User: The target is a ribbon-helix-helix protein of the CopG family, from the Rhizobium/Agrobacterium group.

Target sequence: MTIELDITPDLAARIDALAARAGVSRSRIIQDALEQGHSIAWQEHFIGKVKAAIEAADRGDFASEAEIDRVLNKYRPG

Starting nanobody, numbered sequentially: QVQLVESGGGLVQVGGSLRLSCVVSGSTLFALYLGWYRQAPGKRREMVADIFFTGSTDYAGSVKGRFTISRDNAKKTSYLQMNNVKPEDTGVYYCRLGRSSDYWGQGTQVTVSS

Backbone model:
């Protein structure tokens, strides 16, 4: 089923940017926000931390794999 | 070099359980998104379950309540726990990093026998 949303251009761009950064659809971003309560602002903040840890790990930094685990565990709802 | 290796497939009886594993090497992209997909003969590959960077999970309607996806970041491994399996669960199961990436595993065969 498809639902149509009338949202601001700025919010639409933020959702598009999140989807691109995470490699998922716009619907997955919105579904997470609506079903899990992860606001767009919260997702933007959290993905930033995850992406930073990924970039460090991709450079061969051992501590960054542990940092990814810590980030995912610290902010994940229980 | 990014590699995904699925394992744990095999023959399982209807109503039984099976646990699949996907080990990711060469990348930490699994932390953003990891999805499990399956393909039955003559059908398109379909999403079964995924796990998002927020920790949330999603499931295809046909497996909801029966399958559980999880992730162990220390082992760079995702698990797909398949319970109460049905004949329609037969197929090759693949893991995938992100929807926009081309990183797929080689697949592991699951065959549900009556």

All structures and outcomes here are computed, and none has been confirmed by experiment.

Answer with up, down, or flat: how does F to S at nanobody position 52 affect binding?

Model: Down, by prediction. In CDR2, F52 rests against the target's A22, V24, R28, I29 and D32. With serine, no reliable pose emerges, probably because a small polar group cannot cover this partly hydrophobic patch.

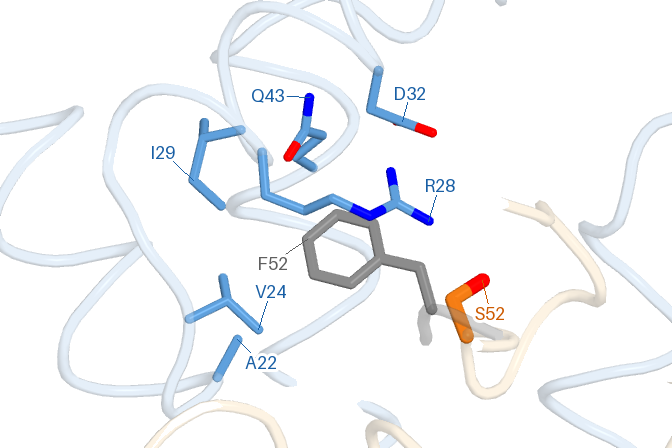
F to S at position 52, overlaid on the earlier pose near target V24, R28 and I29, with the old side chain gray, the new one orange and target residues blue. The close-ups each come from a single predicted structure, whose polar contacts are dashed; the text follows the consensus of the predictions, so the two can differ.

User: Is the variant with L to Q at position 32 a stronger binder?

Model: No, it is predicted to be weaker. L32, in CDR1, touches the target's I47, V50 and I54. Glutamine leaves the pose uncertain, and its amide likely suits those hydrophobic neighbors poorly.

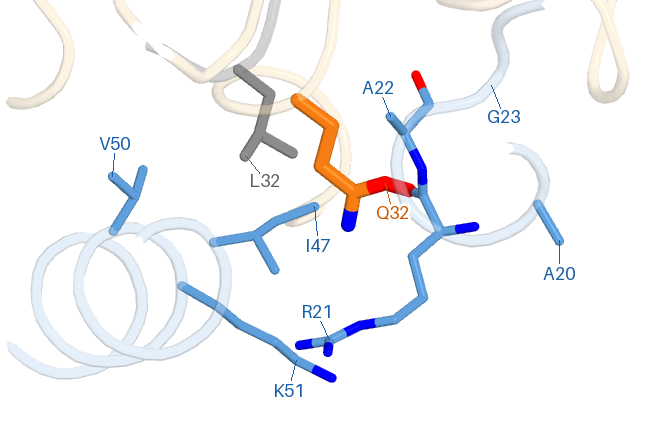
L to Q at position 32, near target I47, V50 and K51.

User: Does L to R at that position raise, lower, or preserve binding?

Model: It lowers predicted binding, again without a dependable pose. Arginine brings a charge to the same greasy surface, so both substitutions suggest a need for a nonpolar side chain. The starting design remains the current lead.

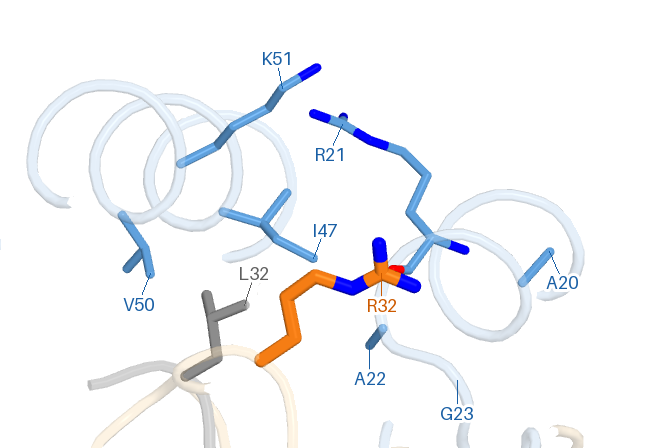
L to R at position 32, near target I47, V50 and K51.

User: Tell me what L to A at position 29 plus S to G at position 56 does to affinity.

Model: It raises predicted affinity, making this the current lead. In CDR1, L29 only grazes target I54, and alanine makes no lasting contact. In CDR2, G56 keeps a backbone hydrogen bond to target R28 but gives up serine's other contacts with R28, D32 and Q36. These losses don't explain the gain, and neither mutation can be credited alone.

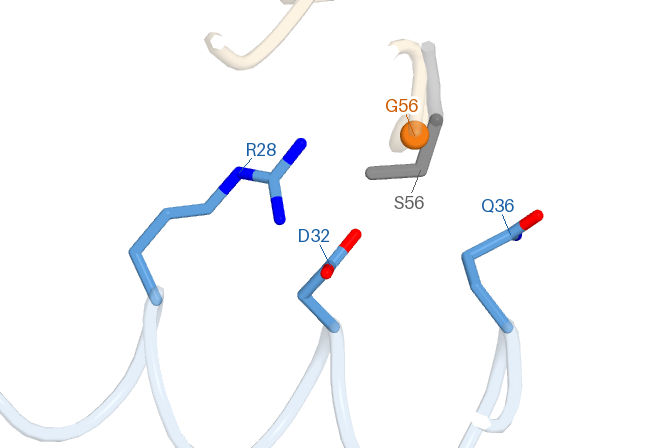
S to G at position 56, near target R28, D32 and Q36.

User: Up, down, or flat for F to G at position 52?

Model: Sharply down, in the prediction, with no settled pose. Glycine removes the whole side chain that covers target V24 and I29, reinforcing the idea that this site needs filling.

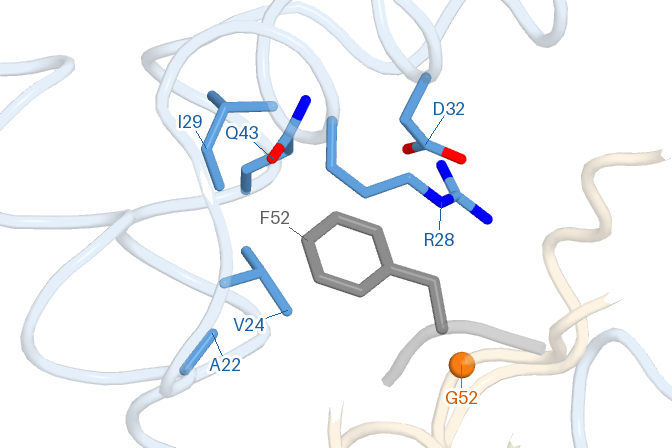
F to G at position 52, overlaid on the earlier pose near target V24, R28 and I29.

User: Does F to M at position 52 make a stronger binder?

Model: Yes, predicted stronger, and it becomes the current lead. Methionine keeps target V24, R28 and D32 but loses A22 and I29. Meanwhile, CDR1 gains contacts with target A57, D58 and I68, though a few others disappear. A flexible hydrophobic chain may let the loops settle better than the ring does.

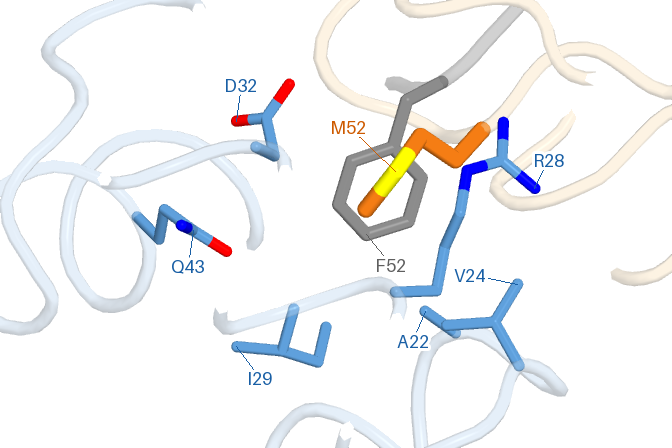
F to M at position 52, near target V24, R28 and D32.

User: Indicate whether F to Q at position 30, G to T at 98 and S to R at 100 together raise, lower, or preserve binding.

Model: They raise modelled binding, and all three carry forward. In CDR1, Q30 retains phenylalanine's contacts with target I68 and L72, trades E65 for I54, and hydrogen-bonds to D69. In CDR3, T98 makes no steady contact and R100 just brushes target E55. The nanobody's D58 also gains a salt bridge to target R28. Glutamine plausibly suits its mixed polar and greasy surroundings, but its contribution isn't isolated.

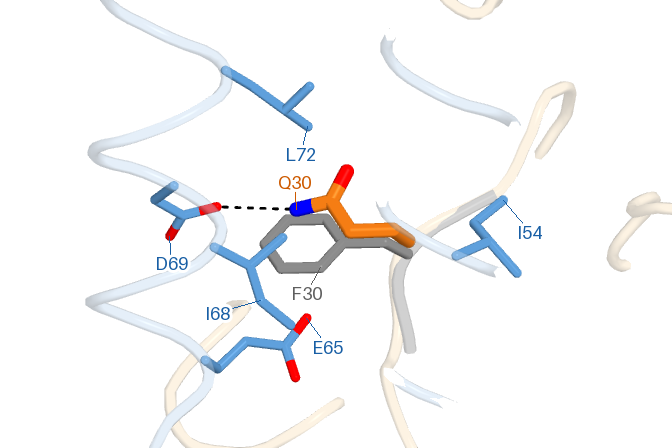
F to Q at position 30, near target I54, I68, D69 and L72.

User: What does T to H at position 54 do to affinity?

Model: It greatly lowers predicted affinity. The nanobody's T54, in CDR2, hydrogen-bonds to target D32 and nestles against W42 and Q43. Histidine yields no trustworthy pose, perhaps because its ring is too large there.

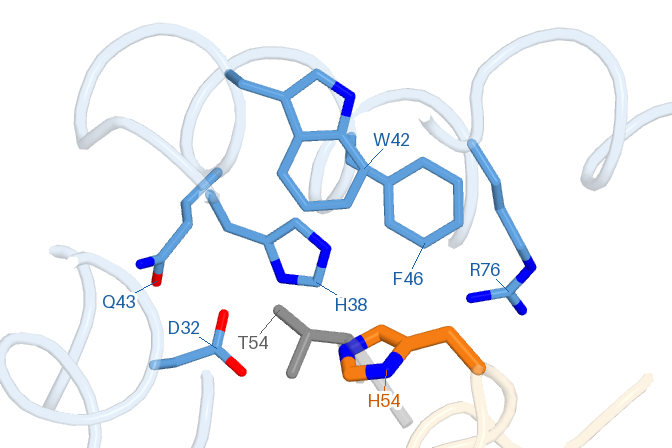
T to H at position 54, overlaid on the earlier pose near target D32, W42 and Q43.

User: Up, down, or flat for T to P at position 28, Q to F at 30 and D to E at 58?

Model: Far down, as computed. Proline loses threonine's hydrogen bond to target E65. F30 touches only target L72, dropping I54, I68 and the bond to D69. E58, in CDR2, still touches target R28 but forms no salt bridge. Losing three polar links may explain the fall, though their shares are unknown.

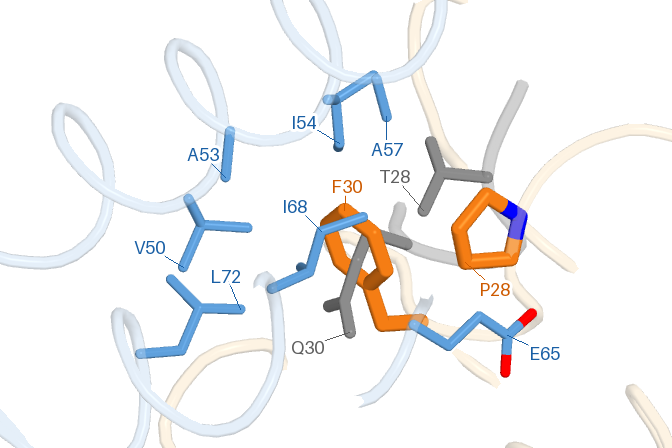
T to P at position 28 and Q to F at position 30, near target A57, E65, I68 and L72.

User: Is the design with D to N at position 50 and F to L at 53 a stronger binder?

Model: No, it is predicted to be much weaker, and its pose is unresolved. Both positions are in CDR2. Asparagine lacks the charge behind D50's salt bridge to target R28, while leucine offers less surface than F53 to target A22, Q43, F46 and I47. Either could be responsible.

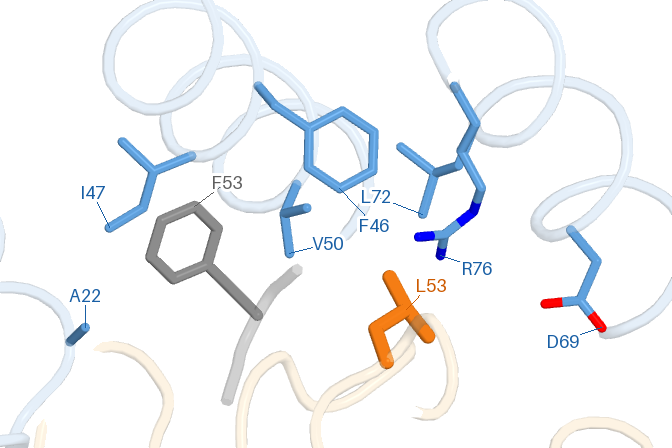
F to L at position 53, overlaid on the earlier pose near target A22, F46 and I47.

User: Does T to Y at position 54 raise, lower, or preserve binding?

Model: It lowers predicted binding greatly, leaving no clear pose. Tyrosine has a hydroxyl too, but at the tip of a large ring, where it probably cannot reproduce threonine's bond to target D32.

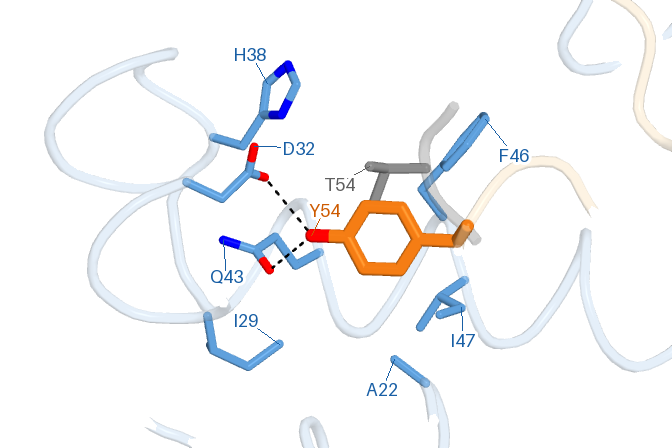
T to Y at position 54, near target D32, H38 and Q43.

User: Tell me what D to L at position 58 does to affinity.

Model: Expected affinity drops steeply. The nanobody's D58 forms a salt bridge with target R28, and leucine gives no convincing pose. A hydrocarbon likely makes a poor partner for that charged group.

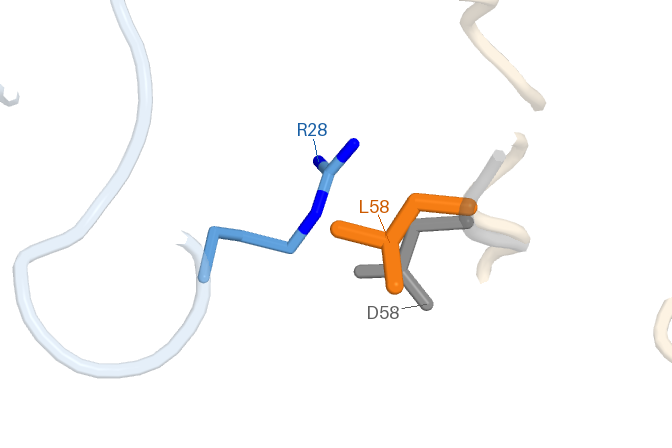
D to L at position 58, overlaid on the earlier pose beside target R28.

User: Up, down, or flat for M to L at position 52?

Model: Up, by prediction, making it the current lead. Leucine keeps target V24 and R28 and adds I29 and D32, so its branched shape seems to fit the patch better. The nanobody's D58 trades its salt bridge for a hydrogen bond to target Q31, and its R96 bonds to the backbone of target G23.

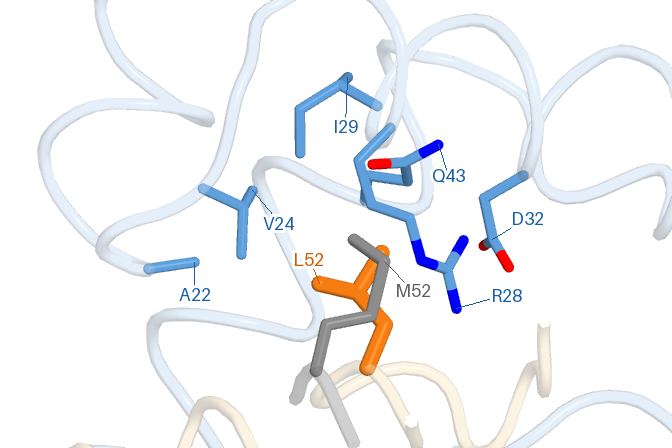
M to L at position 52, near target V24, R28, I29 and D32.

User: Do Q to E at position 30 and Y to D at 33 give a stronger binder?

Model: No, a far weaker one is predicted. E30 forms a salt bridge with target K51 but abandons I54, I68 and L72. In CDR1, D33 still touches target V24, replacing an aromatic contact with a charge. Both may be costly on hydrophobic surfaces, but they can't be separated.

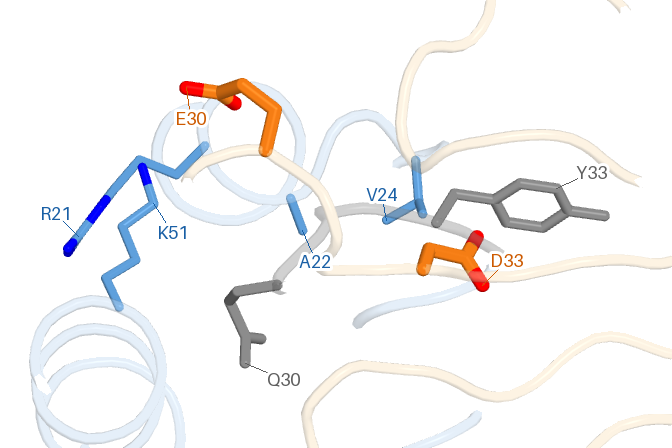
Q to E at position 30 and Y to D at position 33, near target V24 and K51, with the earlier nanobody overlaid on the new pose.

User: Indicate whether T to A at position 28 with G to S at 56 raises, lowers, or preserves binding.

Model: It lowers computed binding. Alanine loses the hydrogen bond to target E65 and only skims A57, while the nanobody's Q30 slips off target I54 and I68. Serine regains its contacts with target R28, D32 and Q36. The CDR1 losses may outweigh those gains, though neither mutation is isolated.

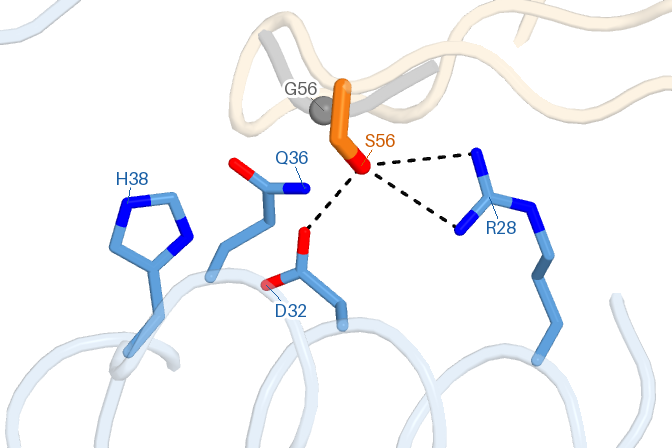
G to S at position 56, near target R28, D32 and Q36.

User: What do F to S at position 53 and T to I at 98 do to affinity?

Model: They lower predicted affinity sharply, and no firm pose remains. Serine removes the ring lying against target A22, Q43 and I47. T98 touches target A22 in the current lead, and isoleucine might crowd it. The lost ring is a plausible but unproven cause.

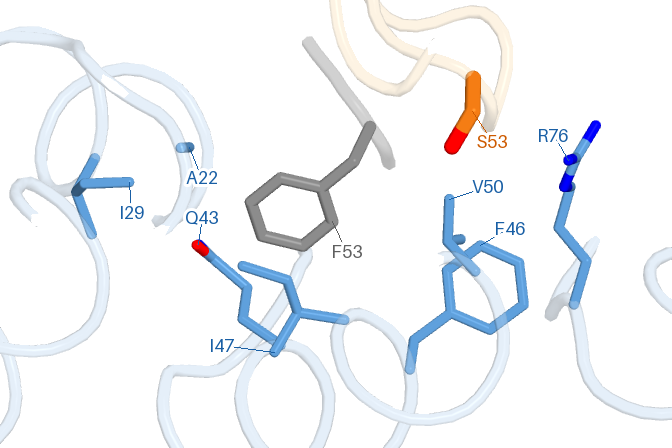
F to S at position 53, overlaid on the earlier pose near target A22, Q43 and I47.

User: Up, down, or flat for T to W at position 54?

Model: Far down, in the prediction, without a credible pose. Threonine here hydrogen-bonds to target D32 and H38, beside W42 and Q43. Tryptophan follows histidine and tyrosine, suggesting too little room for a ring.

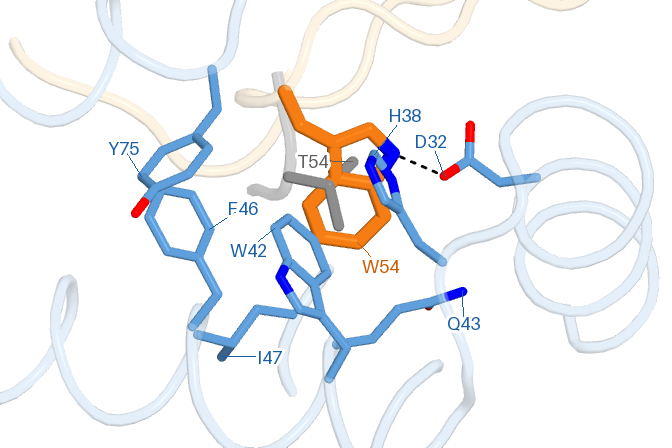
T to W at position 54, near target D32, H38, W42 and Q43.

User: Which design comes out best, and what does this target want?

Model: The best carries L to A at position 29, F to Q at 30, F to L at 52, S to G at 56, G to T at 98 and S to R at 100. It has a confidently modelled interface and is predicted to bind far better than the start.

Final sequence: QVQLVESGGGLVQVGGSLRLSCVVSGSTAQALYLGWYRQAPGKRREMVADILFTGGTDYAGSVKGRFTISRDNAKKTSYLQMNNVKPEDTGVYYCRLTRRSDYWGQGTQVTVSS

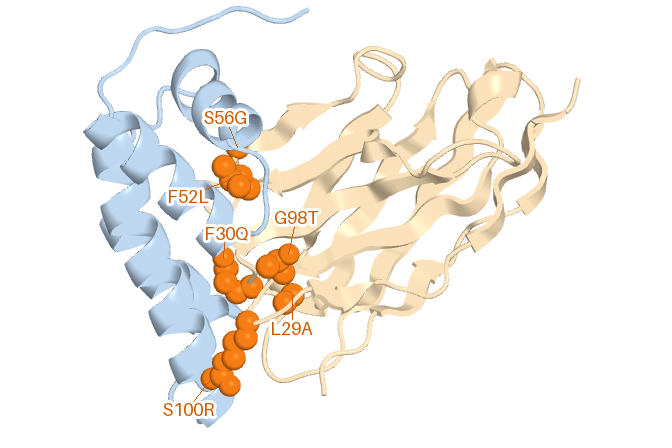
The final complex, with the target pale blue, the nanobody pale orange and side chains that differ from the start as orange spheres.

The predictions favor an interface centered on CDR2. Position 52 needs a hydrophobic side chain against target V24 and I29, with leucine the best tried. Position 54 suits a small hydrogen-bonding threonine beside target D32 and H38, and position 58 favors aspartate near target R28 and Q31. In CDR1, position 32 favors nonpolar leucine against target V50.

Combined mutations give less certain support for keeping the nanobody's D50 paired with target R28, F53 against I47, Y33 against V24, T28 bonded to E65, and Q30 against I54, I68 and L72.

The predictions argue against tiny residues at 52, rings at 54, polar or charged side chains at 32, and a hydrophobic replacement at 58.